The binder covers a largely hydrophobic, mostly helical surface of a DUF3817 domain-containing protein from Corynebacterium. It is a 64-residue minibinder, and its two helices share the work.

Target sequence: MTQPQPIKVHPERQRRVRIALNFFSVTAWATGVMLLALCTRMVFDYLTPVEIPQWAEYIGRVHGWVYMVFVISSFMLGLRARWEPKVWVITALCGVVPFLSFYVEKKRREEVVKRFQLDSMPA

Starting binder: PSKKERREEVREITGTVVKTVGKVATYVLKNNGGNPFVVELVGHVVTEVTTMVTLAQLAVDLDN

Modelled complex:
């Protein structure tokens, strides 16, 4: 026997959750891309004789900064979606692992859209 | 759960994360510390986990 679903979520809460979700999605994608860039730089820097460009040294700094923004965005979304502490800690840690941030973003976005009925909002 | 209980759970989870990551990092560096690729990889992981834990604890402390 399934639990009853909420008939309707208050429109103002739907809007705030959608804004937080969009911010989370953008930063999760940026974090994953920058993590892949960092991994690529490290492979070339340490595992090949190729001399990397000076600008590539900044990739790690940029990724760290982007990750911090991602963590902030995950807390903002988690507060609005009322995630349990375990959920947002795990979500934030996923930004450390290559490719995992993309999967987790997709999973969290699907859960939030469904729970808050965001697909029923006017565009 | 109350805000106090949520705050305590966050601190407990993040404390466990820091402790676990620290132990794993120490073990890896003991066995692979002569490899600069491994050293930098571990450094990034530790730094990013520390950042996450710091922000999580700060966010919970600011949430009244």
């Amino acid at each position: 026997m399934t639990q009853p679903q909420p008939i309707k979520v208050h429109p103002e809460r739907q809007r705030r959750v959608r804004i937080a979700l969009n911010f989370f999605s953008v930063t999760a994608w940026a974090t994953g891309v920058m993590l892949l860039a960092l991994c690529t730089r490290m492979v070339f820097d340490y595992l090949t004789p190729v001399e990397i460009p000076q600008w590539a040294e900044y990739i790690g700094r940029v990724h760290g900064w982007v990750y911090m923004v991602f963590v902030i965005s995950s807390f903002m979304l988690g507060l609005r979606a009322r995630w349990e502490p375990k959920v947002w800690v795990i979500t934030a840690l996923c930004g450390v692992v290559p490719f995992l941030s993309f999967y987790v973003e997709k999973k969290r976005r699907e859960e939030v859209v469904k729970r808050f009925q965001l697909d029923s909002m006017p565009a | 759960p109350s805000k106090k209980e949520r705050r305590e759970e966050v601190r407990e989870i993040t404390g466990t994360v820091v402790k676990t990551v620290g132990k794993v990092a120490t073990y890896v560096l003991k066995n692979n510390g002569g490899n600069p690729f491994v050293v930098e990889l571990v450094g990034h992981v530790v730094t990013e986990v520390t950042t996450m834990v710091t922000l999580a604890q700060l966010a919970v402390d600011l949430d009244n």

The binder's first helix lies against target P85, K86, V89 and L93. Its second runs from target M42 and Y46, past H63 and Y67, to V71 and F75. All structures and binding effects here are computed, so they are plausible estimates rather than measurements. Changes always name binder residues, and each candidate is built on the reference, the best design so far.

## Candidate 1: E40D/L41P

In the second helix, binder E40 forms a salt bridge with target R41, hydrogen-bonds to Y46 and rests against M42. Binder L41 only grazes target M42. The pair is predicted to impair binding severely, and no reliable bound arrangement emerges. Proline probably disrupts the helix, and the shorter aspartate may miss its partners, but we cannot separate these effects.

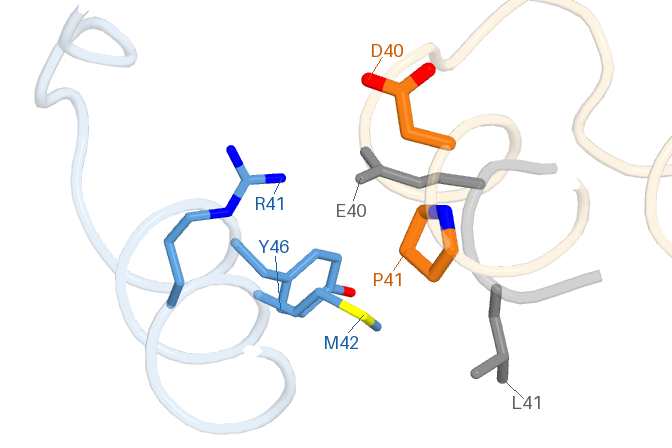
E40D/L41P near target R41, M42 and Y46, with old side chains gray, new ones orange and target residues blue. Dashes in these pictures mark polar contacts in a single prediction; a bond that most other predictions lack is treated as absent in the text.

## Candidate 2: E48N/A56V

Binder E48 hydrogen-bonds to target H63 and lies against Y67, while binder A56 touches target F75. Relative to the reference, the modeled binder is about equivalent, so neither change is kept. N48 retains target Y67 without the hydrogen bond, and V56 meets W88 instead. That bond may be dispensable, unless the valine compensates.

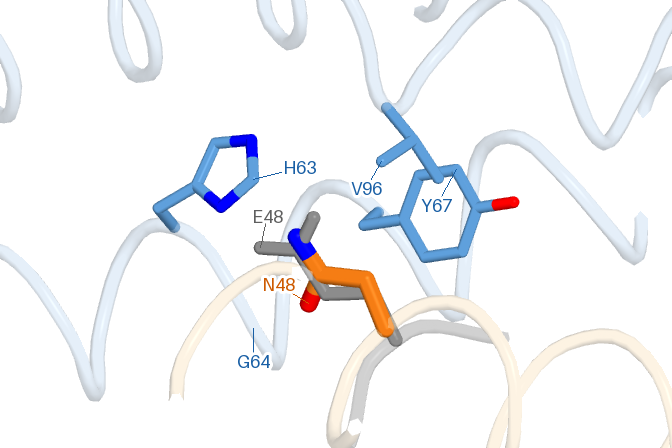
E48N with target H63, G64, Y67 and V96.

## Candidate 3: L55F

Binder L55 sits against target M68 and V71. Phenylalanine is predicted to leave binding essentially unchanged and is not adopted. Its ring reaches target V71, I72, F75 and W88, but leaves M68, and binder A56 loses target F75. Gains and losses may cancel.

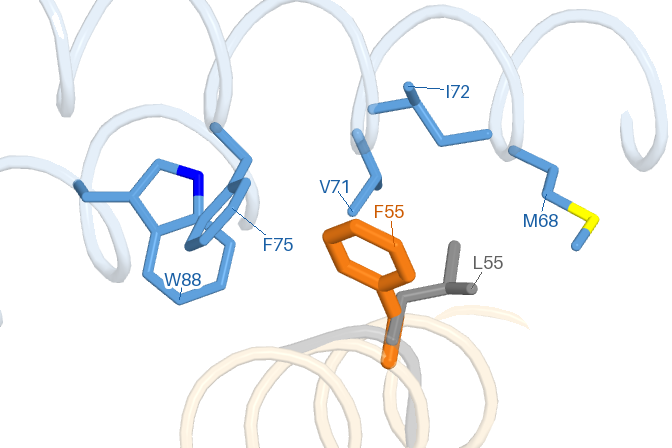
L55F with target M68, V71, I72, F75 and W88.

## Candidate 4: L41Y/E48D

Binder L41 has only its glancing contact with target M42, and binder E48 engages target H63 and Y67. In the model, this pair enhances binding, and it becomes the reference. Y41 hydrogen-bonds to the backbone of target V96. D48 keeps both earlier partners and adds V96, although binder M52 loses target A92. Either change could help by securing this target loop.

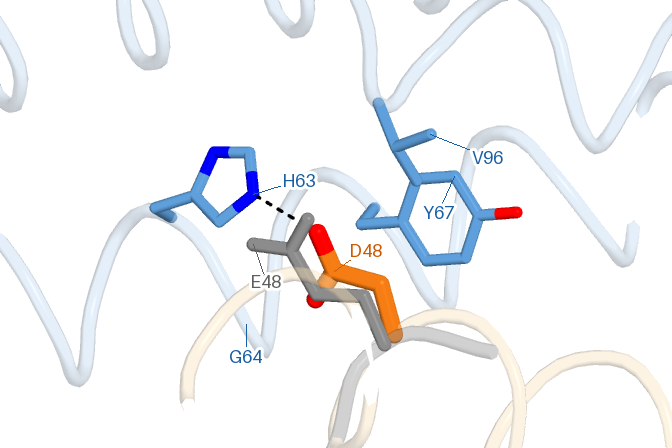
E48D with target H63, G64, Y67 and V96.

## Candidate 5: T51G/L55F

Binder T51 now touches target Y67 and M68, and binder L55 touches target M68 and V71. The result is a better predicted binder, and both changes carry forward. G51 scarcely reaches the target, while F55 meets V71, I72, F75 and W88. Binder Y41 gains target M42 and P98, and binder H44 gains target G60. Since L55F alone was neutral earlier, its surroundings may matter: glycine perhaps lets the helix settle closer.

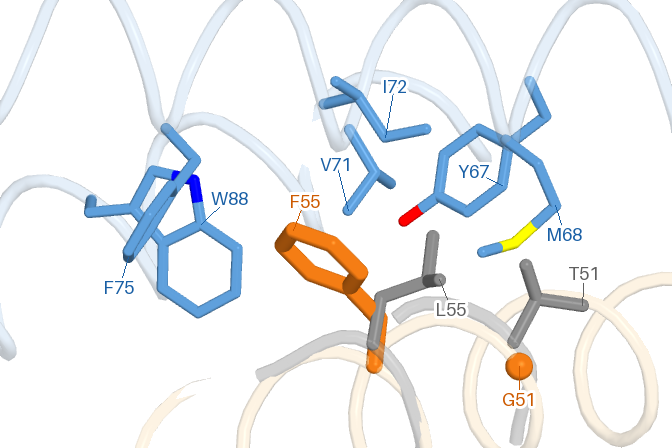
T51G/L55F with target Y67, M68, V71, I72, F75 and W88.

## Candidate 6: F37Y

Early in the second helix, binder F37 nestles against target M42, V43 and Y46. Tyrosine is predicted to weaken binding and is dropped. Y37 loses target V43, and binder V49 loses target L93. The added hydroxyl probably fits this nonpolar patch poorly.

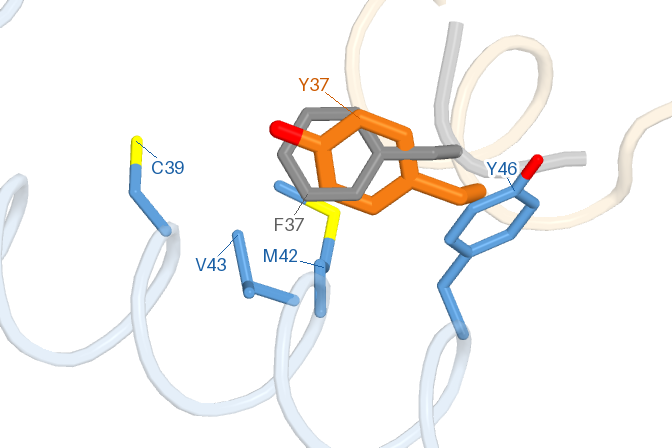
F37Y with target C39, M42, V43 and Y46.

## Candidate 7: I13L/T26D

In the first helix, binder I13 contacts target P85, K86 and V89, while binder T26 has no lasting partner on the target. Modeled binding improves, giving a new reference. L13 keeps the same neighbors and D26 gains none, while binder Y41 and F55 lose target P98 and W88, respectively. These contacts do not explain the improvement.

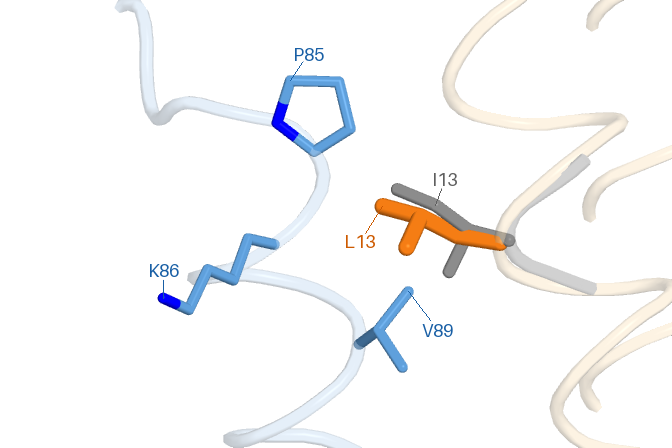
I13L with target P85, K86 and V89.

## Candidate 8: F37H/A56L

Binder F37 covers target M42, V43 and Y46, and binder A56 now touches target W88. This candidate is a far poorer predicted binder, and the reference stands. H37 trades target V43 for D45, and L56 moves to V89. Target Y46 loses its contact with binder P36 and its hydrogen bond to binder E40, while binder M52 loses target W88. A polar ring at one end, or extra bulk at the other, may unseat the helix.

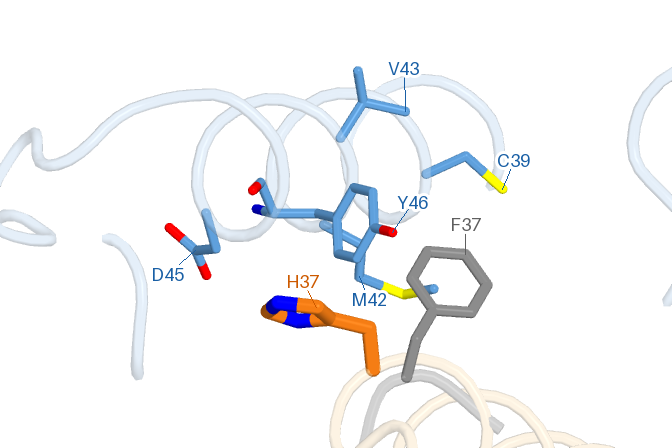
F37H with target C39, M42, V43, D45 and Y46.

## Candidate 9: E9D/M52I

Binder E9 leans on target P85, and binder M52 lies among target V71, W88, A92 and L93. The pair is predicted to weaken binding greatly and is discarded. D9 makes no sustained contact, I52 exchanges target V71 for Y67, and binder Y41 loses target M42. Both replacements shorten the side chain's reach, and either could be responsible.

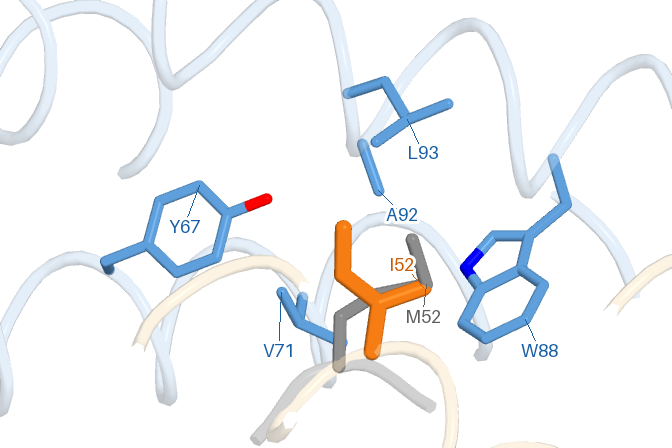
M52I with target Y67, V71, W88, A92 and L93.

## Candidate 10: F55L

Binder F55 contacts target V71, I72 and F75. Restoring leucine impairs modeled binding, so phenylalanine stays. L55 touches target M68 and V71 but misses I72 and F75. The ring's broader coverage thus seems useful in this background, though it brought no advantage in the starting design.

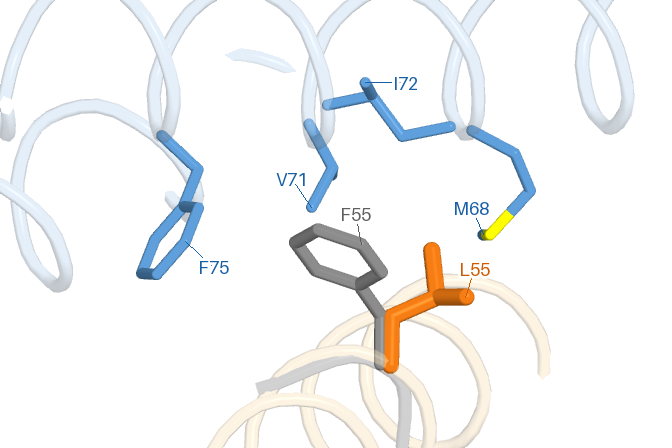
F55L with target M68, V71, I72 and F75.

## Candidate 11: N64Q

N64, the binder's last residue, lies in a loop with no persistent target contact. Glutamine makes a better predicted binder and joins the reference. It finds no steady partner either, so the interface offers no explanation.

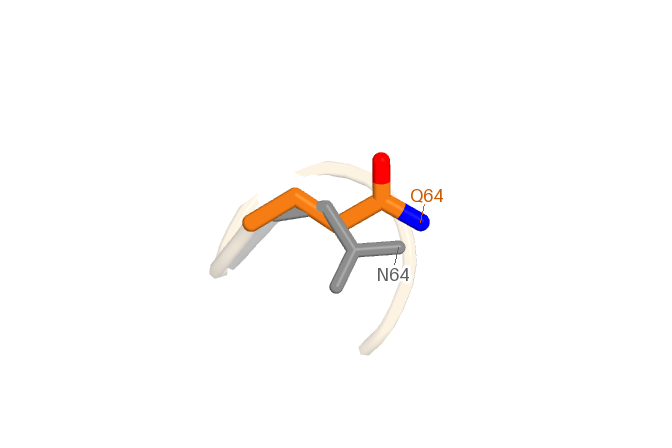
N64Q, with no target residue close enough to draw.

## Candidate 12: R6L

Binder R6, in the first helix, brushes target R82, W83, E84 and P85. Leucine is predicted to strengthen binding and is retained. L6 settles against target P85, whose nonpolar ring plausibly suits a compact hydrophobic neighbor better than a long, charged one.

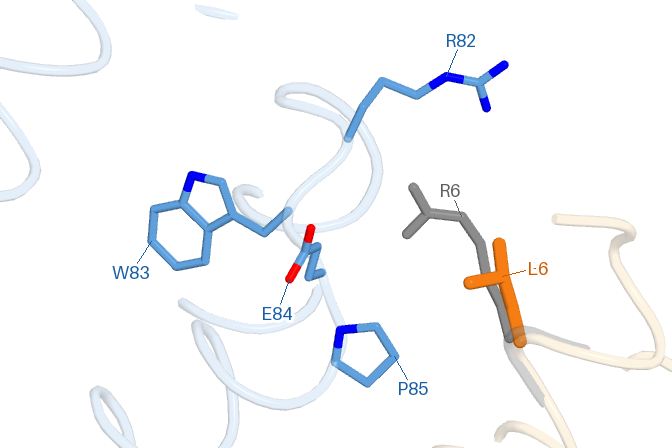
R6L with target R82, W83, E84 and P85.

## Candidate 13: Q64N

Binder Q64 has no regular contact with the target. Returning to asparagine impairs binding in the model, so glutamine remains. N64 also lacks a partner. The result agrees with candidate 11 and is equally unexplained.

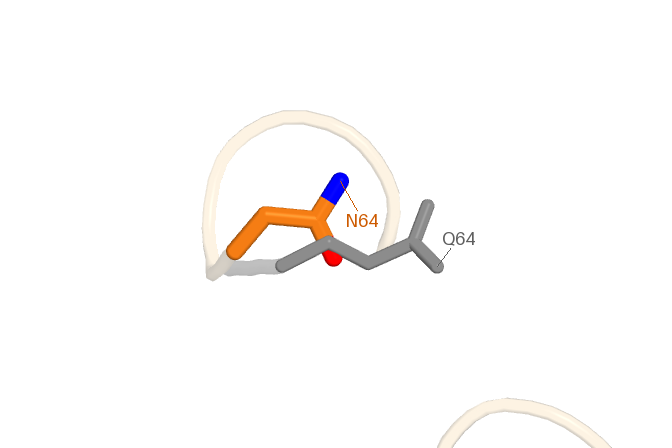
Q64N, with no target residue near enough to appear.

## Candidate 14: E40L/F55Q

Binder E40 bonds with target R41 and Y46 and touches M42, while binder F55 covers target V71, I72 and F75. The predicted binder is much poorer and is set aside, with no dependable placement on the target. Leucine cannot form the polar bonds, and glutamine puts an amide at a hydrophobic patch. Either mismatch might suffice.

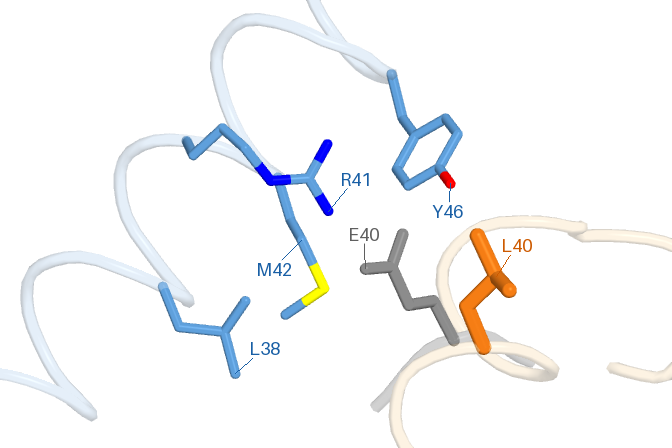
E40L with target L38, R41, M42 and Y46, the variant overlaid on the earlier design's pose.

## Candidate 15: D48V

Binder D48 hydrogen-bonds to target H63 and touches Y67 and V96. Valine is predicted to leave binding about the same, and the reference keeps aspartate. V48 preserves the packing, binder H44 takes over bonding to target H63, and binder M52 gains target Y67. This rearrangement may be why the acid is replaceable.

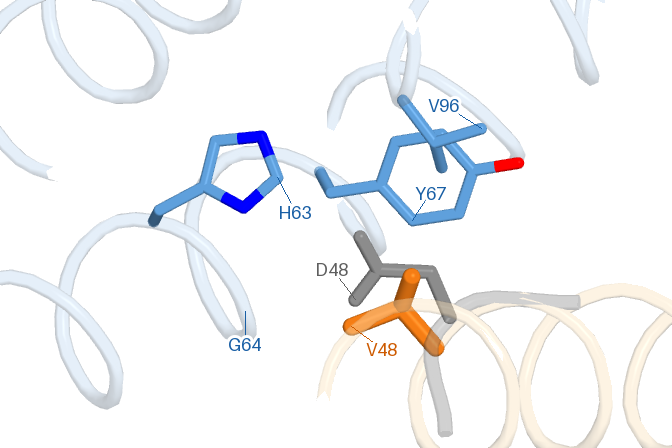
D48V with target H63, G64, Y67 and V96.

## Candidate 16: V49R

Binder V49, midway along the second helix, rests on target L93. Arginine sharply impairs modeled binding and is rejected. No trustworthy complex is obtained, probably because a large, charged side chain cannot fit against this hydrophobic surface.

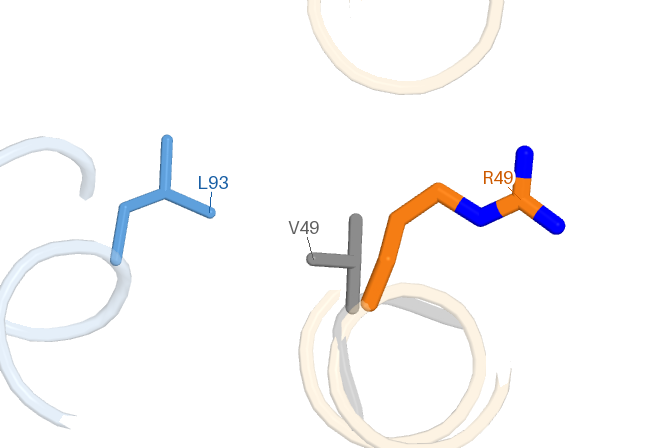
V49R with target L93.

## Candidate 17: V10A/F37M

Binder V10 touches target P85, and binder F37 touches target M42, V43 and Y46. Together the changes make a poorer predicted binder and are not kept. A10 still meets target P85, but binder L6 no longer does. M37 keeps the ring's partners and adds target L47. Looser packing around P85 or loss of the aromatic ring could be the cause.

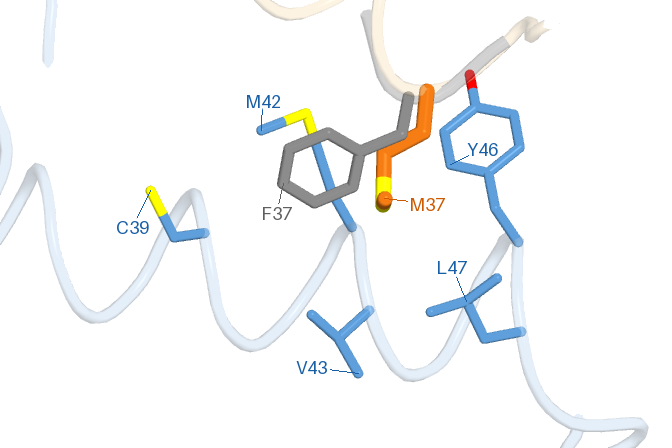
F37M with target C39, M42, V43, Y46 and L47.

## What the target asks of a binder

The best design is candidate 12, carrying R6L/I13L/T26D/L41Y/E48D/T51G/L55F/N64Q. It is predicted to bind far better than the starting design, with a confidently modeled interface.

Final binder: PSKKELREEVRELTGTVVKTVGKVADYVLKNNGGNPFVVEYVGHVVTDVTGMVTFAQLAVDLDQ

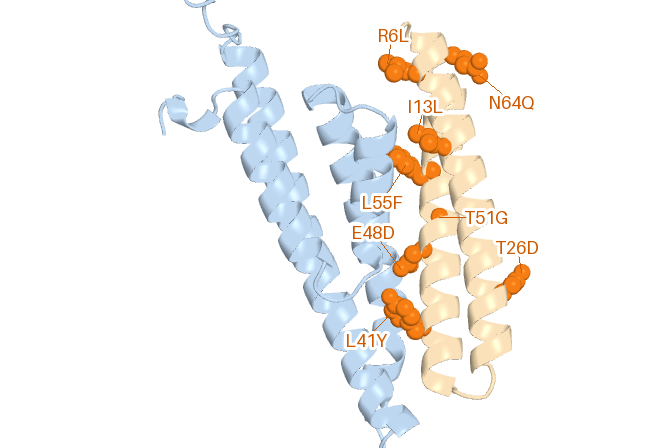
The final complex, with the target pale blue, the binder pale orange and side chains differing from the start as orange spheres.

The predictions favor hydrophobic packing along both helices. Binder L6, E9, V10 and L13 gather around target P85, with leucine preferred to arginine at position 6. On the second helix, they favor phenylalanine at 37 for target M42, V43 and Y46, a small nonpolar residue at 49 for L93, and phenylalanine at 55 for V71, I72 and F75. Binder M52 fills the space between the last two patches, though it was never varied alone.

The modeled polar anchors are binder E40, bonding to target R41 and Y46, and binder Y41, bonding to the backbone of target V96; their support also comes from paired changes. Position 48 accepts aspartate or valine, and the preference for glutamine at 64 is unexplained. The predictions argue against charge at 49 and polar rings at 37, and, less certainly, against proline within the second helix, a polar residue at 55, or giving up glutamate at 40.